Biochemist: The target is regulatory protein RecX from unclassified Queuovirinae, or possibly one domain of it, and the binder is an 86-residue minibinder.

Target: MFKTSRDSILYFANQPAGYIAVRKFLKEDVQSALDKMERQGFIKKEYENLSEICYKATRHGKAEFITLQIKRRLALGWDVSKLEAELSLLSTDRIK

Starting binder: MSELERLARRILRKMKEAIPDYSEDDALALFMEFMQLFKEEAGREEVSDEEFRELVRMFAEEFGIEDPDEFVEYAERMARMFGFLQ

Backbone model:
């Protein structure tokens, strides 16, 4: 049986829609992983209704995802310049 | 052989060569990275449900997933659970 990893959830949460809608009748250990990622600040519950819980990637989650992509693409020998620019923009937009 | 299939196979072969010993625990994440690379190379923002299934199957075959049909069903279930497929 296949196991859903943190990395997989990061990919789903960072698709163009920018959120994931998790159906409440889960057959996997997905909810445990989602709870952990919310505690880590990578995703945040946006809404919840009778059928689903919606999470949205946080700024921290987006940065973590791009970092993961860069690591994977460097291992593959792919160009990372667009991703590096994207990551830099997330850092520049921070107000501290 | 379609243009989509040729592009997908080219990307998958490069990925396989770069990651010869992957863990099946990472399979879904690696597939999602393949999807990202494919969409970028094809100039696509989205793929149809049928294209998604085709690409998942090609990934499972290229990476030697023990039960490719089971992996395709798993990937579809996860995509539906997370709202990517109807």
């Amino acid at each position: 049986m296949f196991k859903t990893s943190r990395d997989s959830i990061l990919y789903f949460a960072n698709q163009p829609a920018g959120y994931i809608a998790v159906r409440k009748f889960l057959k996997e250990d997905v909810q445990s992983a989602l709870d952990k990622m919310e505690r880590q600040g990578f995703i945040k519950k946006e809404y919840e209704n009778l059928s689903e819980i919606c999470y949205k990637a946080t700024r921290h989650g987006k940065a973590e995802f791009i970092t993961l992509q860069i690591k994977r693409r460097l291992a593959l020998g792919w160009d990372v310049s667009k991703l590096e620019a994207e990551l830099s923009l997330l850092s520049t937009d921070r107000i501290k | 052989m379609s243009e989509l299939e040729r592009l997908a196979r080219r990307i998958l072969r490069k990925m396989k060569e770069a990651i010869p010993d992957y863990s099946e625990d990472d399979a879904l994440a690696l597939f999602m990275e393949f999807m990202q690379l494919f969409k970028e190379e094809a100039g696509r923002e989205e793929v149809s449900d049928e294209e998604f299934r085709e690409l998942v199957r090609m990934f499972a075959e290229e990476f030697g997933i023990e039960d490719p049909d089971e992996f395709v069903e798993y990937a579809e279930r996860m995509a539906r659970m997370f709202g990517f497929l109807q």

What does the site look like?

Structural biologist: It spans the target's N-terminal loop around F2, a helix carrying Y11 and F12, a strand with I20 and V22, and a helix with R72, R73 and L76, followed by W78. All structures and outcomes here are computed predictions, and no binding has been measured.

Biochemist: What does A29->L do in the binder's second helix?

Structural biologist: Predicted affinity falls. Alanine lies against target D7 and Y11, with a backbone hydrogen bond to S8. Leucine reaches R72 but loses Y11 and that bond, suggesting it is too bulky here.

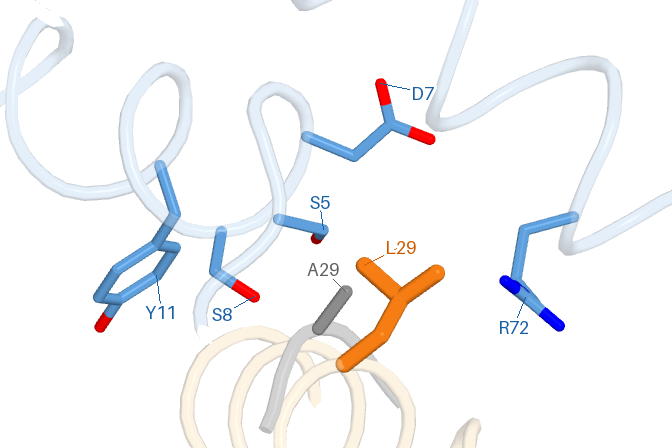
A29->L near target D7, S8, Y11 and R72, with the old side chain gray, the new one orange and target residues blue. Throughout, dashed lines are the polar contacts of just the one model drawn; the discussion ignores those that don't recur across predictions.

Biochemist: And A29->G with Q36->K?

Structural biologist: This mutant underperforms in silico. Glycine trades alanine's contacts for a backbone bond to target R72. Lysine leaves target Y11 for Q69 and sits near the similarly charged R73. Either mutation could be responsible.

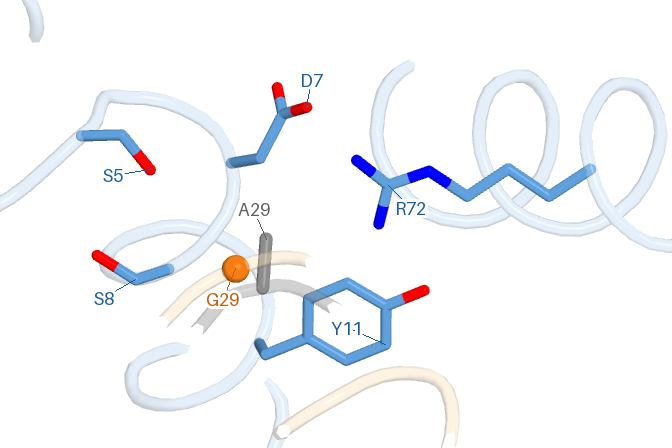
A29->G near target D7, S8, Y11 and R72.

Biochemist: What about R77->H in the fourth helix?

Structural biologist: It is predicted to be tolerated, with little change, and is not kept. The salt bridge to target E28 disappears, as do binder Y74's hydrogen bonds to target T4, so these seem dispensable.

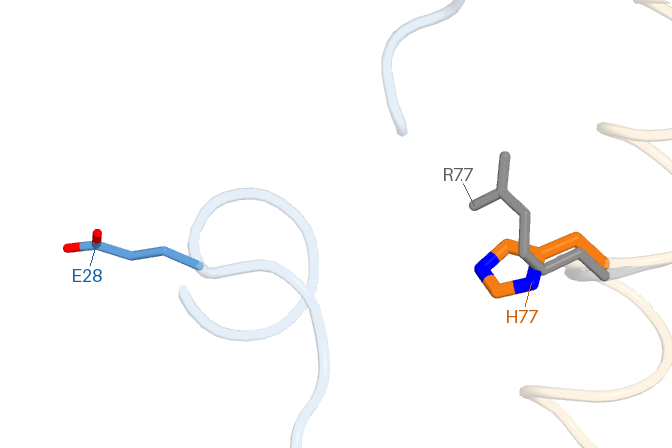
R77->H with target E28.

Biochemist: How does I11->M fare in the first helix?

Structural biologist: The modelled interaction gets weaker. Both side chains touch target W78, so the contacts leave this unexplained.

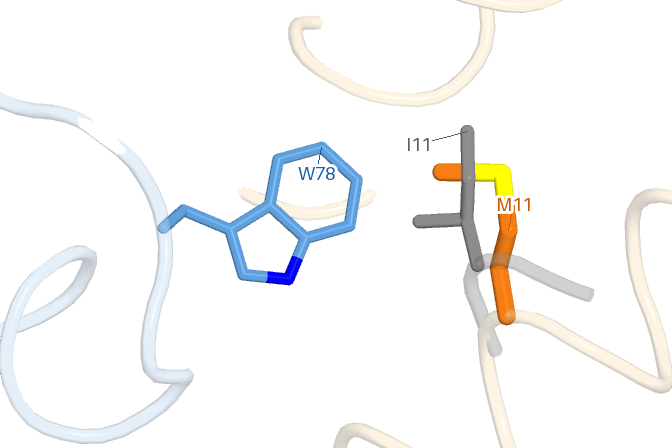
I11->M with target W78.

Biochemist: Suppose I11->L comes with E33->D?

Structural biologist: Predicted affinity falls sharply, and the binder cannot be placed reliably. Isoleucine touched target W78, while glutamate hydrogen-bonded to Y11 and formed a salt bridge with R73. Aspartate may be too short for that, but the mutations cannot be separated.

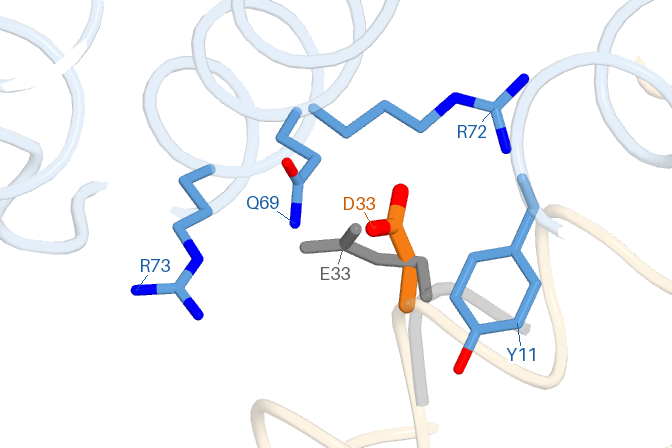
E33->D near target Y11, Q69, R72 and R73.

Biochemist: And Q36->M with F82->K?

Structural biologist: The pair is predicted to be very damaging, again leaving the binding mode uncertain. Glutamine lay against target Y11, and phenylalanine covered F12, I20, V22 and V30. A charge on that hydrophobic patch could be costly, though methionine may contribute.

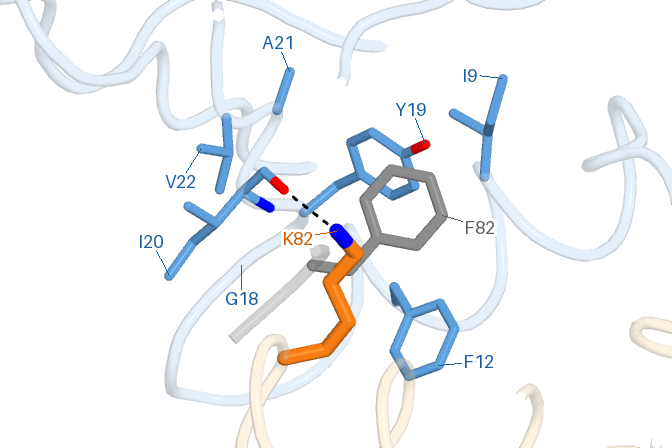
F82->K near target F12, I20 and V22.

Biochemist: What happens with I19->F, in the loop after the first helix?

Structural biologist: Predicted affinity rises, and this mutant becomes the working design. Isoleucine reached only target L76, whereas the larger ring also covers R72 and A75, probably burying more surface. Binder L30, Q36 and E41 gain contacts with target R72, Q69 and W78, respectively.

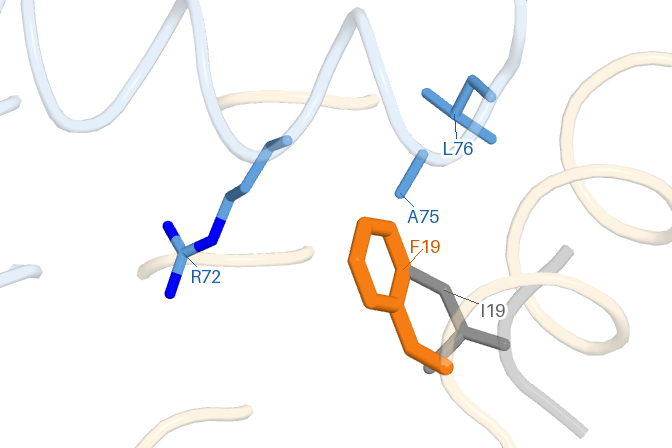
I19->F with target R72, A75 and L76.

Biochemist: What does Y74->D do in the fourth helix?

Structural biologist: The modelled interaction weakens and the binder shifts. Tyrosine rested on target F2 and hydrogen-bonded to K3 and T4. Small, charged aspartate only grazes M1 and F2.

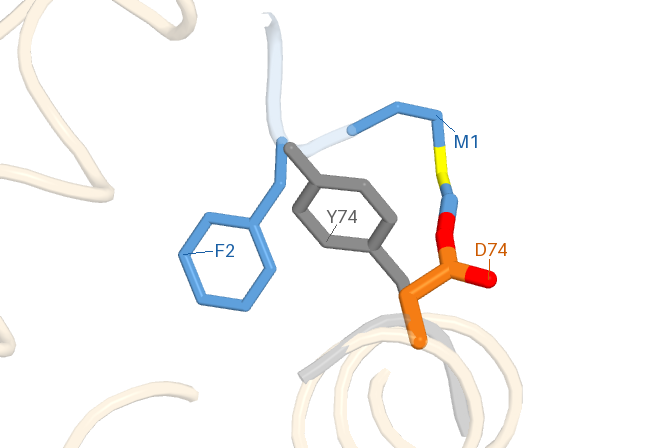
Y74->D near target M1 and F2, with the old binder laid onto the new pose.

Biochemist: And Y74->H?

Structural biologist: Predicted affinity is about level, so tyrosine stays. Histidine loses the hydrogen bonds but still lies against target F2, which suggests the ring matters more than the hydroxyl.

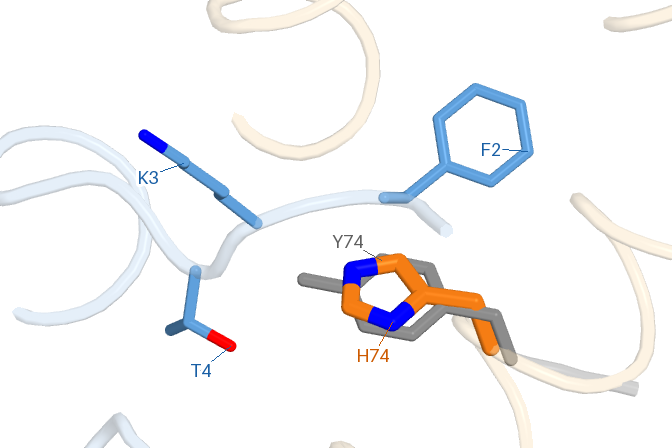
Y74->H near target F2, K3 and T4.

Biochemist: What about L28->Q with E40->M, both in the second helix?

Structural biologist: This mutant underperforms badly in silico, with no dependable placement. Leucine nestled against target S8 and F12, and glutamate paired with R73. Making the first polar and the second neutral could each hurt.

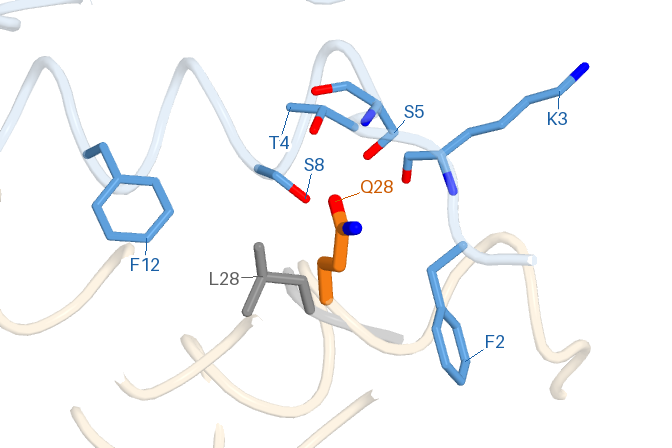
L28->Q near target S8 and F12, with the mutant laid onto the earlier design's pose.

Biochemist: How does A29->S fare?

Structural biologist: It outperforms the working design in silico and replaces it. Serine keeps alanine's contacts with target D7, S8 and Y11, and adds hydrogen bonds to R72 through both backbone and side chain. It appears small enough to fit while offering a useful hydroxyl.

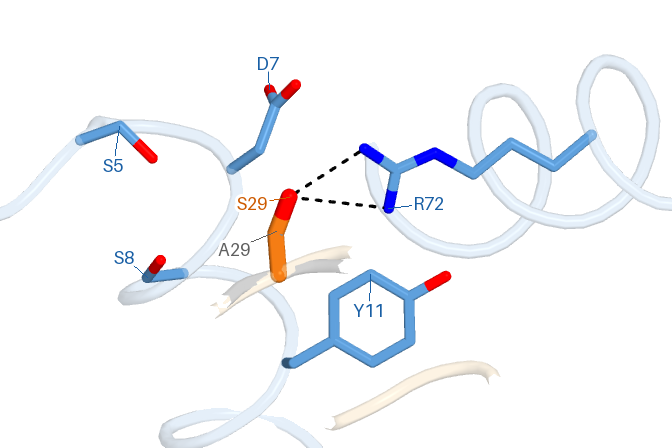
A29->S near target D7, S8, Y11 and R72.

Biochemist: And E24->D, early in that helix?

Structural biologist: The modelled interaction is essentially unchanged, so glutamate stays. Aspartate sits more closely against target F2, but binder I65 loses its contact there, perhaps an even exchange.

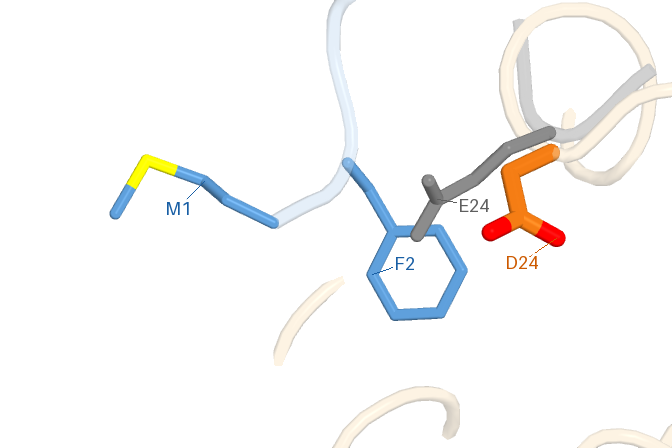
E24->D with target M1 and F2.

Biochemist: Suppose M15->R is combined with S29->T?

Structural biologist: Predicted affinity falls. Arginine, in the first helix, retains methionine's contact with target L76 but brings positive charge near R72. Threonine swaps serine's contacts for a hydrogen bond to target S5. Repulsion, crowding or both could explain it.

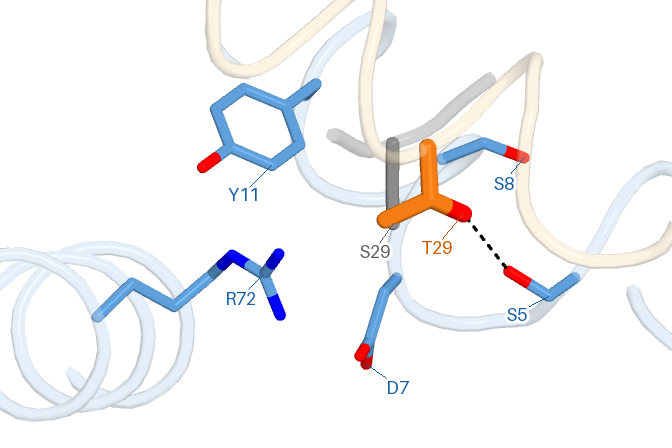
S29->T near target S5, D7, S8, Y11 and R72.

Biochemist: What about L12->I with F82->N?

Structural biologist: The pair is predicted to be advantageous and joins the working design. Position 12, in the first helix, has no stable target contact either way. Asparagine gives up target V22, keeps F12 and I20, and hydrogen-bonds to the I20 backbone. An amide suits an exposed strand edge, but neither mutation is tested alone, so the credit is uncertain.

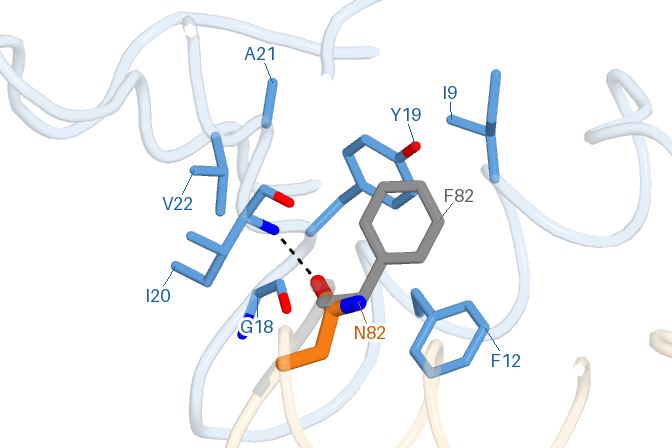
F82->N near target F12, I20 and V22.

Biochemist: And A18->S with E33->L?

Structural biologist: The modelled interaction gets much weaker. Serine, in the first helix, stays against target L76 and now hydrogen-bonds to the A75 backbone. Leucine touches R72 but forfeits glutamate's hydrogen bonds to Y11 and Q69 and its salt bridge with R73. That loss is the likelier cause, though it is not isolated.

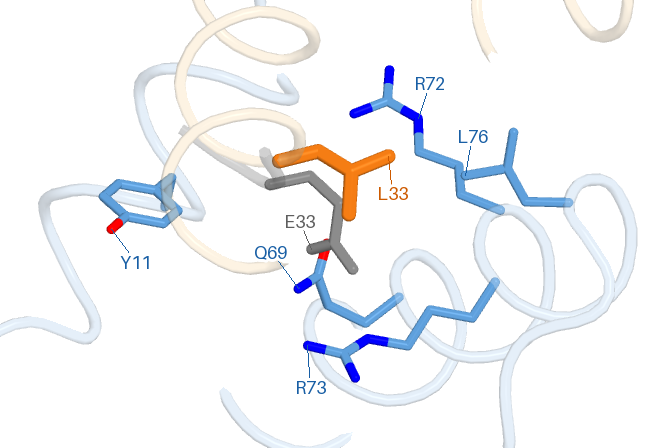
E33->L near target Y11, Q69, R72, R73 and L76.

Biochemist: What does L37->F do in the second helix?

Structural biologist: Predicted affinity drops steeply. The ring adds target L76 to leucine's contacts with R73 and W78, but binder S29 loses Y11 and its backbone bond to R72. The extra bulk may push the helix out of position.

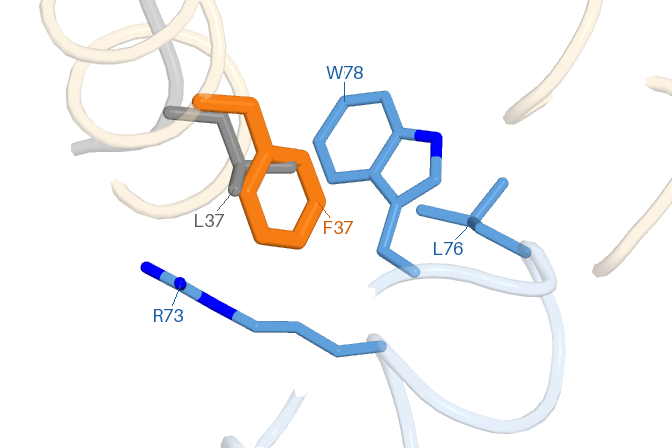
L37->F with target R73, L76 and W78.

Biochemist: How about L30->P?

Structural biologist: It is predicted to be severely damaging. Leucine lay along target R72, which proline hardly reaches. Proline also lacks a backbone NH and may distort the second helix, consistent with the rearranged contacts at binder positions 25 to 29.

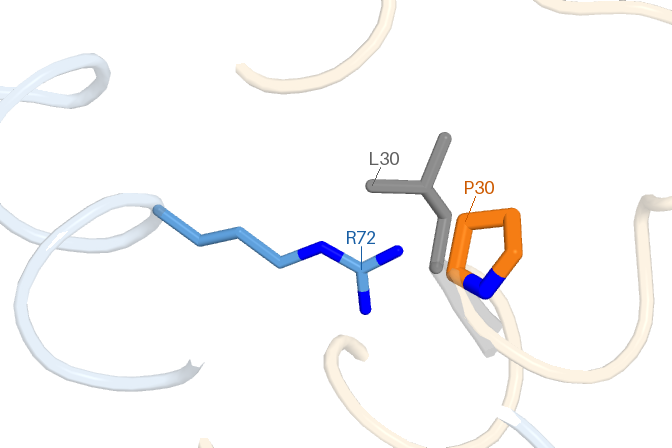
L30->P with target R72.

Biochemist: And M32->V?

Structural biologist: It underperforms in silico. Valine still touches target Y11 and F12, but binder S29 loses its backbone bond to R72. A short, branched side chain may fit those rings, and the helix, less well than flexible methionine.

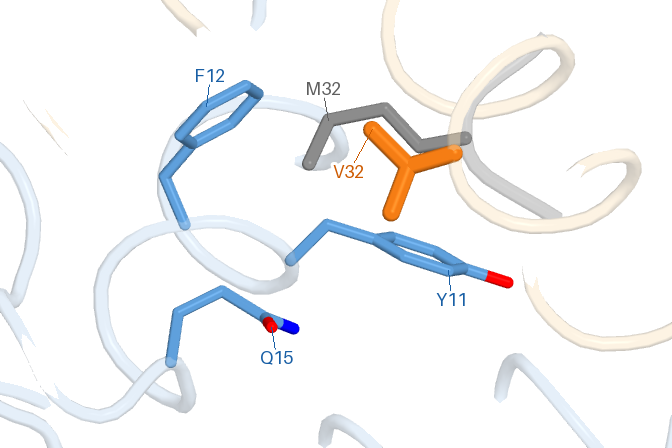
M32->V near target Y11, F12 and Q15.

Biochemist: What happens with A79->K in the fourth helix?

Structural biologist: The modelled interaction gets weaker. Neither residue holds a stable target contact in this design, so there is no direct explanation, although binder D25, A27 and S29 lose some contacts elsewhere.

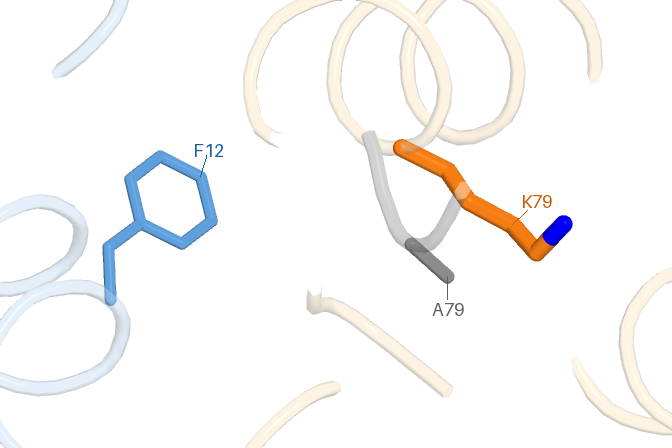
A79->K with target F12.

Biochemist: Which design comes out best overall?

Structural biologist: The one carrying L12->I, I19->F, A29->S and F82->N. It far outperforms the start in silico, with a confidently predicted interface.

Final binder: MSELERLARRIIRKMKEAFPDYSEDDALSLFMEFMQLFKEEAGREEVSDEEFRELVRMFAEEFGIEDPDEFVEYAERMARMNGFLQ

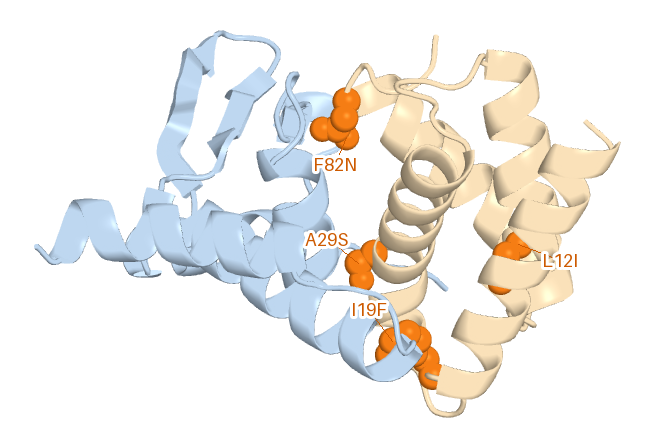
The final complex, with the target pale blue, the binder pale orange and side chains that differ from the start as orange spheres.

Biochemist: So what does this target want from a binder?

Structural biologist: The predictions favor a closely fitted second helix: small, polar serine at 29 for target R72, methionine at 32 against Y11 and F12, and leucines at 30 and 37 against R72, R73 and W78. Leucine at 28 and glutamates at 33 and 40 look worth keeping, though that evidence comes from paired mutations.

Around this helix, they favor isoleucine at 11 beside target W78, phenylalanine at 19 over R72, A75 and L76, and a ring at 74 against F2. Asparagine at 82 suits the target strand, at least alongside isoleucine at 12. They disfavor extra bulk at 29 or 37, proline at 30, aspartate at 74, lysine at 79 and, more tentatively, positive charges near the target's R72 and R73.